The surface this minibinder covers is a stretch of strands with exposed aromatic and aliphatic side chains, bordered by loops that carry several acidic residues. It belongs to a DUF3224 domain-containing protein.

Target sequence: MGRGTTATGTFELTSFQPEAIDEAPGAALGRVVITKVFTGDLAGESTVHMSSVMDVEGAPAAYVAVERFTGELAGRKGSFVFLHCAPGTAGEELAIRVVAGTGTDELAGITGSLDITRTEDGGHTYVLDYILG

Starting binder, 63 residues: QTLEEVFDSLNSKEKLYARMAYKLIKEKIAELKAKGKKYTEEDEAENVAQFRRVLAKVRAMHY

The two are predicted to dock like this:
């Protein structure tokens, strides 16, 4: 399948802001806004809107999020949205996809998937597999 | 090491994700004391172990 290009690099979280916690009886729900700075083939910033679930012991259990990236991908300027689905806390359960139809400017038509990894030193690396139009 | 000492040692992101579990354990302790029961060293150790299991999940999160 001769279709994709790989982009790699790192990111850092620049803010982590809880906005709401729904503490009705049972498993609690939360909302968090996160901002990031990307370095490498993605060069720019993003804002994440996360909806999270804590289990009945208060541990993180799952989340979904939308994340808008703005900047450059391999020198192409534009923005697009990642969708996160994490039905558990294991990294292998996390799926992140580019939302079709959200690419702008030189990134119009982008689709793809993102893998992220925490490194031993606490940093973050990513691998984006993507297709332009 | 006490539950409070473990919680107070966390960084700000860890505290945000772990605070619900911390609150729930503290409510459990308060209920036990309100019933007139002693809060033993064994109880503290079990609550700390429970809290550290939550911390492991907090530290494993990717986003």
């Amino acid at each position: 399948m001769g279709r994709g290009t790989t982009a790699t690099g790192t990111f850092e979280l620049t803010s982590f802001q809880p906005e709401a916690i729904d503490e009705a009886p049972g498993a609690a729900l939360g909302r968090v806004v996160i901002t990031k700075v990307f370095t490498g083939d993605l060069a720019g910033e993003s804002t994440v809107h996360m909806s999270s679930v804590m289990d009945v012991e208060g541990a993180p259990a799952a989340y979904v999020a939308v994340e808008r990236f703005t900047g450059e991908l391999a020198g192409r300027k534009g923005s697009f949205v990642f969708l996160h689905c994490a039905p558990g806390t294991a990294g292998e359960e996390l799926a992140i996809r580019v939302v079709a139809g959200t690419g702008t400017d030189e990134l119009a038509g982008i689709t793809g998937s993102l893998d992220i990894t925490r490194t031993e030193d606490g940093g973050h690396t990513y691998v984006l597999d993507y297709i332009l139009g | 090491q006490t539950l409070e000492e473990v919680f107070d040692s966390l960084n700000s992101k860890e505290k945000l994700y772990a605070r619900m579990a911390y609150k729930l354990i503290k409510e459990k302790i308060a209920e036990l004391k309100a019933k007139g029961k002693k809060y033993t060293e064994e109880d503290e150790a079990e609550n700390v172990a429970q809290f550290r299991r939550v911390l492991a999940k907090v530290r494993a999160m990717h986003y």

The binder's second helix runs from target Phe16 toward Glu23 and Gly58. Its third helix follows the target loop from Asp55 to Pro60, and its tail reaches across the strands. Every structure, gain, loss and tie described here is a computed estimate, not a measurement. Each round makes one or two swaps in the current lead, the best design so far, and is judged against it.

Q: What does L16S do in the binder's second helix?

A: The design ranks about the same, and the starting sequence stays. Leucine touches target Phe16 and Pro18, while the smaller serine reaches only Phe16. Binder Tyr63 also loses touch with Phe16, but these losses seem to cost little.

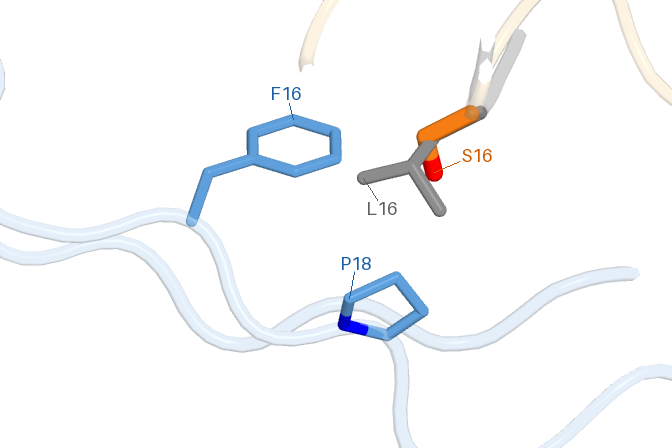
L16S beside target Phe16 and Pro18, with the old side chain gray, the new one orange and target residues blue. Here and below, any dashes link polar atoms that lie close in one sampled model; the text follows the consensus of the predictions, so the two can differ.

Q: How does K13I fare, one turn earlier in that helix?

A: It ranks higher and becomes the current lead. Both side chains lie against target Phe16, but uncharged isoleucine may suit the aromatic ring better. Elsewhere, binder Tyr17 gains target Met54 and binder Met61 gains target Tyr63, while the tail gives up some other contacts, so the benefit need not be purely local.

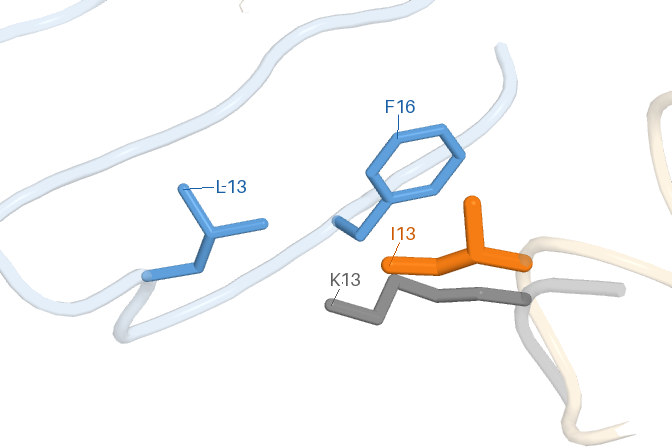
K13I with target Leu13 and Phe16.

Q: What about A60T, at the end of the third helix?

A: The calculation disfavors it, so alanine stays. Alanine only grazes target Tyr63 and Thr89, whereas threonine hydrogen-bonds to the Thr89 backbone. That added bond does not explain the drop; threonine's poorer fit to helices might.

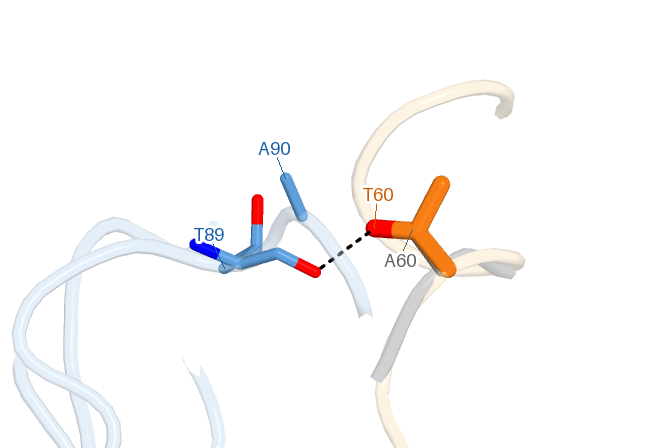
A60T with target Thr89 and Ala90.

Q: What happens when I13Y puts a ring beside target Phe16?

A: The variant ranks lower and is set aside. Tyrosine keeps the Phe16 contact and adds target Leu13, while binder Met61 loses target Tyr63 and the binder's own Tyr63 picks it up. The larger ring may be unsettling the nearby tail.

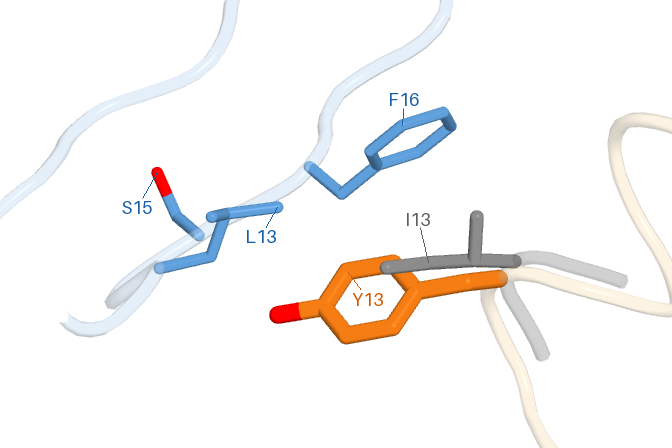
I13Y with target Leu13, Ser15 and Phe16.

Q: How do Y17L and K23R perform together in the second helix?

A: The pair is favored, and both swaps carry forward. Tyrosine touches target Phe16, Met50 and Met54, while leucine keeps only Phe16. Arginine preserves lysine's salt bridge to target Glu23. Binder Met20, Lys57 and His62 gain contacts with target Ala28, Ala59 and Arg118 respectively, though binder Arg59 loses a backbone hydrogen bond to Arg118. Neither swap can be credited alone.

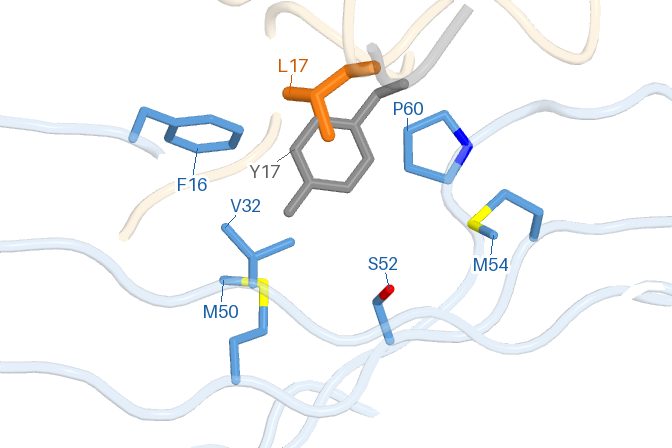
Y17L with target residues including Phe16, Met50 and Met54.

Q: What does R23H change?

A: It ranks lower, and arginine remains. The salt bridge to target Glu23 disappears, and histidine finds no lasting partner. Shorter and mostly neutral, it probably lacks both the reach and the charge for this acidic loop.

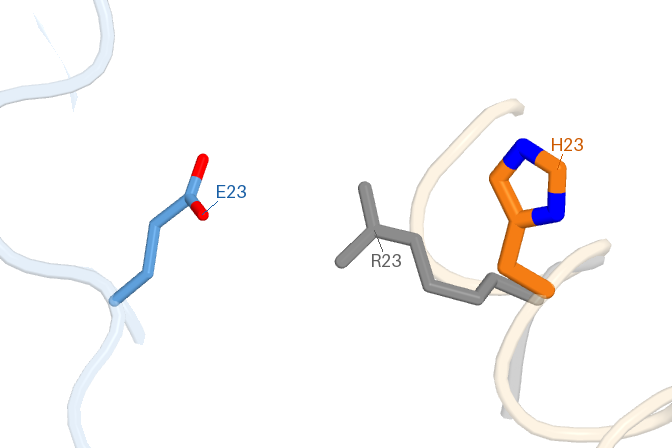
R23H with target Glu23.

Q: How does the calculation treat I13L, an exchange of isomers?

A: It disfavors the swap, leaving isoleucine in place. Leucine still meets target Phe16, but binder Tyr63 trades target Leu13 for target Tyr63, and binder Lys57 and Met61 gain target Thr89. Since both isomers are hydrophobic, shape is the likely difference.

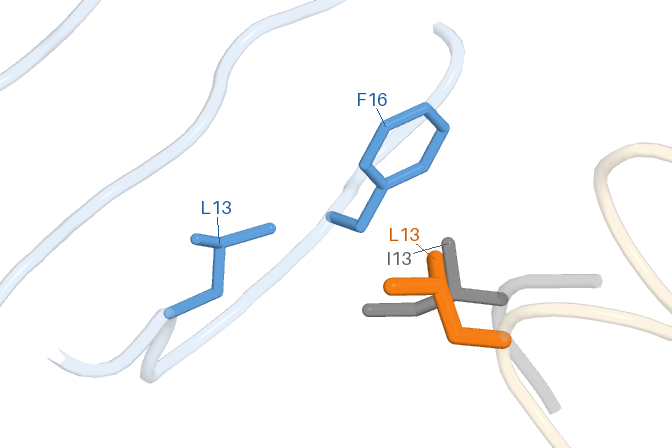
Binder swap I13L with target Leu13 and Phe16.

Q: What follows from Y63L at the tip of the binder's tail?

A: The design ranks lower, so tyrosine is retained. Leucine holds on to target Ile34 and Met50 and the backbone hydrogen bond to Lys36, but misses target Leu13 and Phe16. New hydrogen bonds from binder Arg59 and His62 do not make up the difference. A ring seems to span this hydrophobic patch better.

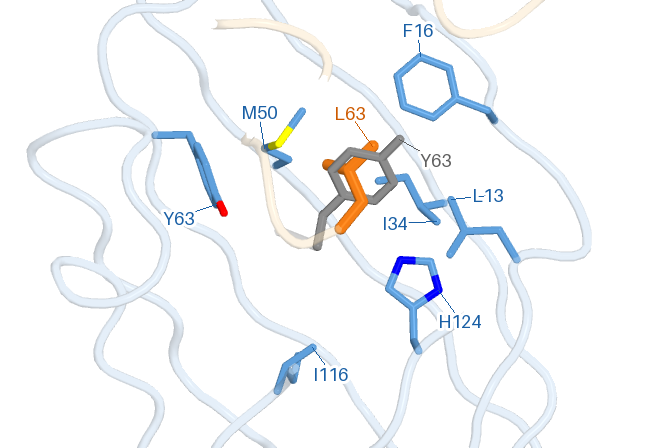
Y63L with target residues including Leu13, Phe16, Ile34 and Met50.

Q: Where does M20L, midway along the second helix, place the design?

A: It ranks higher and takes over as the current lead. Methionine touches target Glu23, Ala28, Met54 and Gly58; leucine keeps just the last two, and binder Leu24 loses target Glu57. Contacts alone do not account for the gain, though a less flexible side chain may settle against Met54 at lower cost.

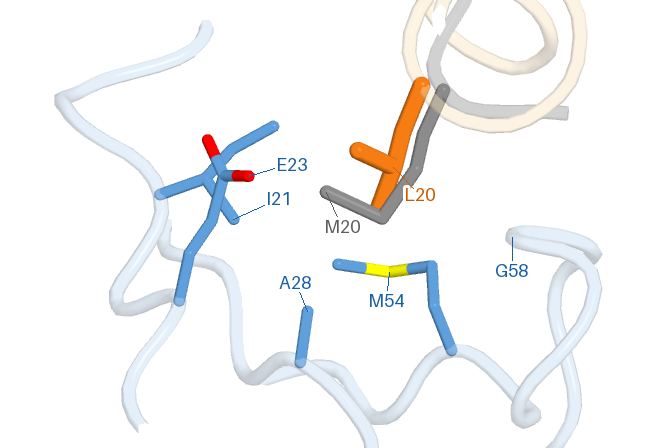
M20L with target Ile21, Glu23, Ala28, Met54 and Gly58.

Q: And L20P at the same position?

A: Proline is disfavored and is not kept. It touches target Met54 and Gly58 just as leucine does, so the trouble probably lies in the binder's backbone. Proline lacks the amide hydrogen needed in the middle of a helix.

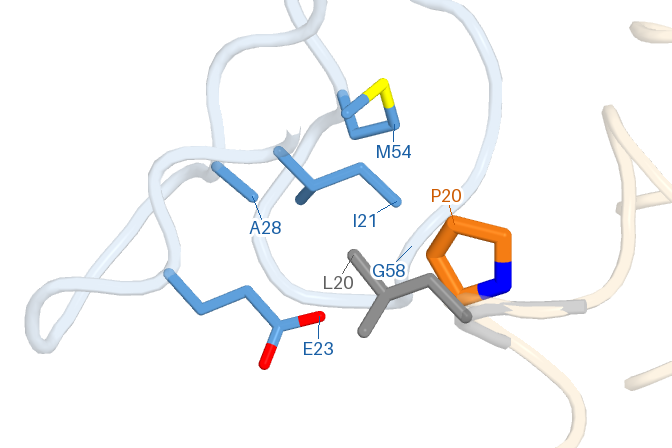
L20P with target residues including Met54 and Gly58.

Q: What comes of combining I13T with K57R in the third helix?

A: This round ranks lower, and both swaps are dropped. Threonine still touches target Phe16. Arginine keeps lysine's salt bridge to target Asp55 and its contact with Ala59, and also meets Pro60, hydrogen-bonding to its backbone. A polar hydroxyl beside Phe16 could be the cost, but the two effects cannot be separated.

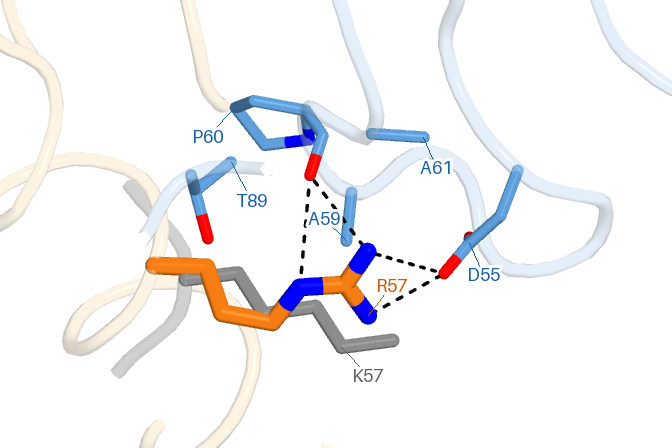
K57R with target residues including Asp55, Ala59 and Pro60.

Q: How do A21Y and L24N fare, facing the target loop around Gly58?

A: They rank far lower, and neither is adopted. Alanine touches only target Gly58, while tyrosine spreads over Glu57, Gly58 and Ala59. Asparagine hydrogen-bonds to the Glu57 backbone, where leucine merely brushed the loop. Binder Lys57 loses both target Ala59 and its salt bridge to Asp55, suggesting that the pair disturbs how this loop sits against the helices.

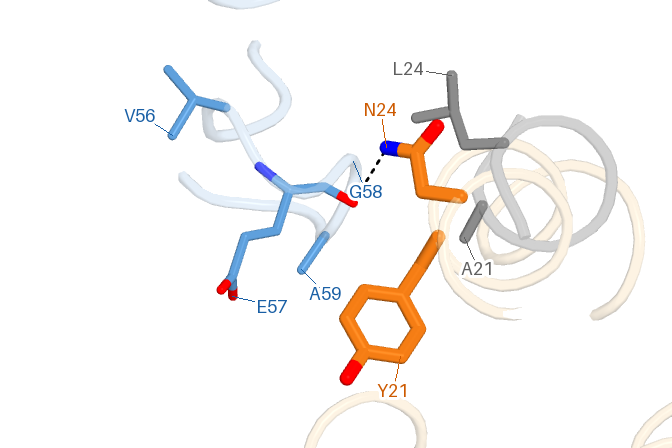
A21Y and L24N with target Val56, Glu57, Gly58 and Ala59.

Q: What is the effect of L16G together with Y63F?

A: The ranking hardly moves, and the current lead stands. Glycine gives up leucine's contacts with target Phe16 and Pro18. Phenylalanine reproduces tyrosine's contacts with target Leu13, Phe16, Ile34, Met50 and Tyr63, along with the backbone hydrogen bond to Lys36.

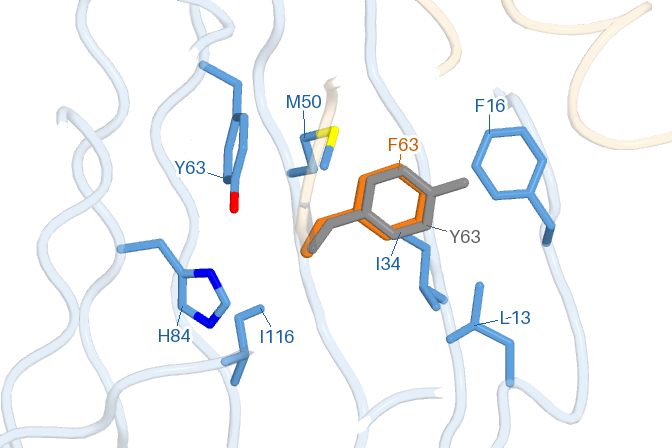
Y63F, from the paired swap, with target residues including Phe16, Ile34 and Met50.

Q: What does Y63F do alone?

A: It comes out about level, and tyrosine stays. The contacts are again preserved, so the hydroxyl appears dispensable. This also suggests that L16G is close to neutral in the previous round, much like L16S earlier.

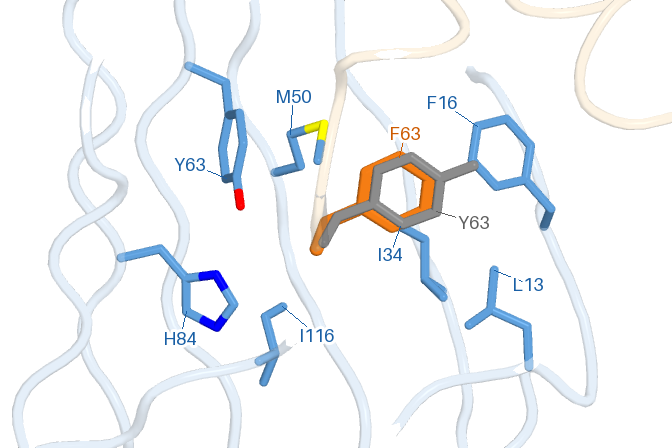
Y63F with target residues including Leu13, Phe16, Ile34, Met50 and Tyr63.

Q: What happens when L20D adds a charge to the second helix?

A: The calculation disfavors it, and leucine stays. Aspartate loses the contacts with target Met54 and Gly58 and sits near the similarly charged target Glu23. Binder Arg23 also loses its salt bridge to that glutamate. Repulsion and lost hydrophobic contact probably both contribute.

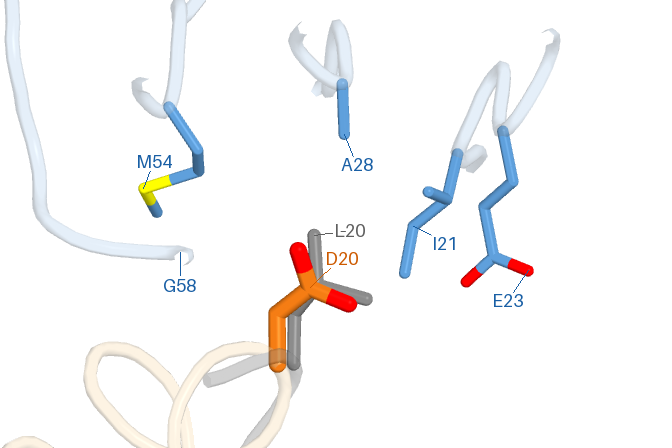
L20D with target residues including Glu23, Met54 and Gly58.

Q: How does the design respond to A21L?

A: It ranks far lower, and the swap is discarded. Alanine rests against target Gly58, but the leucine variant cannot be placed reliably on the target, so its contacts are unknown. A plausible reading is that the helix approaches the loop too closely to admit a larger side chain.

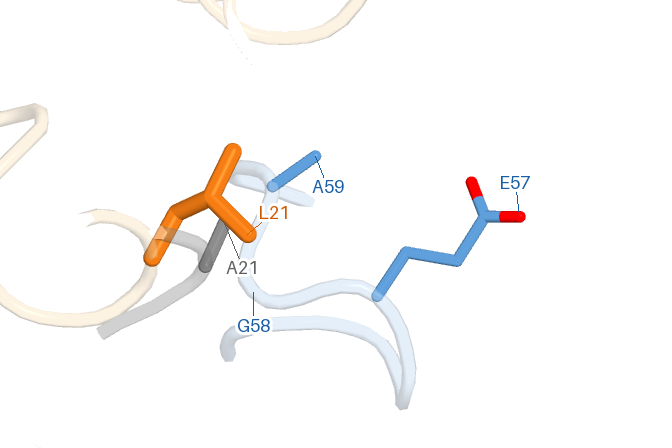
A21L with target Glu57, Gly58 and Ala59.

Q: And A21Y, with binder Leu24 left in place?

A: It too is strongly disfavored, so alanine stays. The calculation settles on no trustworthy arrangement of the complex, and crowding at target Gly58 remains an inference. Tyrosine alone is nevertheless enough for a large drop, without L24N.

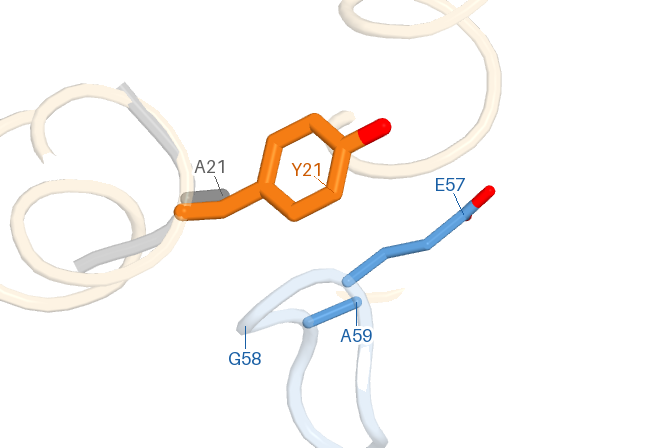
A21Y laid onto the earlier design's pose, with target Glu57, Gly58 and Ala59.

The best design in the series carries K13I, Y17L, M20L and K23R. It ranks far higher than the start, and its interface is predicted with confidence.

Final sequence: QTLEEVFDSLNSIEKLLARLAYRLIKEKIAELKAKGKKYTEEDEAENVAQFRRVLAKVRAMHY

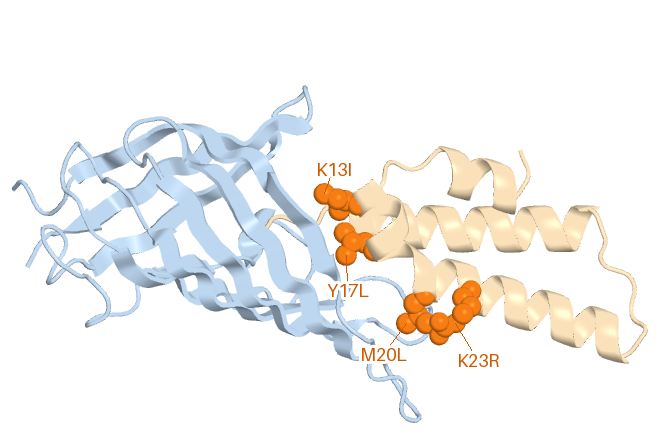
The final complex, with the target pale blue, the binder pale orange and side chains that differ from the start as orange spheres.

Against this target, the predictions favor a second helix with a closely fitted hydrophobic face: isoleucine at binder position 13 against target Phe16, leucine at 20 against Met54 and Gly58, and a small alanine at 21 against Gly58. They favor a long, positive side chain at binder position 23 to pair with target Glu23. Binder Leu17 beside target Phe16, and binder Lys57 paired with target Asp55, belong to the best design, though neither is tested alone. In the tail, binder Met61 and His62 make modelled contacts that no swap probes, and position 63 does best with an aromatic ring, either tyrosine or phenylalanine. Binder position 16 tolerates small residues despite touching the target.

Above all, the predictions disfavor bulk at binder position 21. They also count against proline or aspartate at 20, histidine at 23, leucine or tyrosine at 13, threonine at 60 and leucine at 63. Matching the shape and charge of each site tends to be favored over simply adding contacts.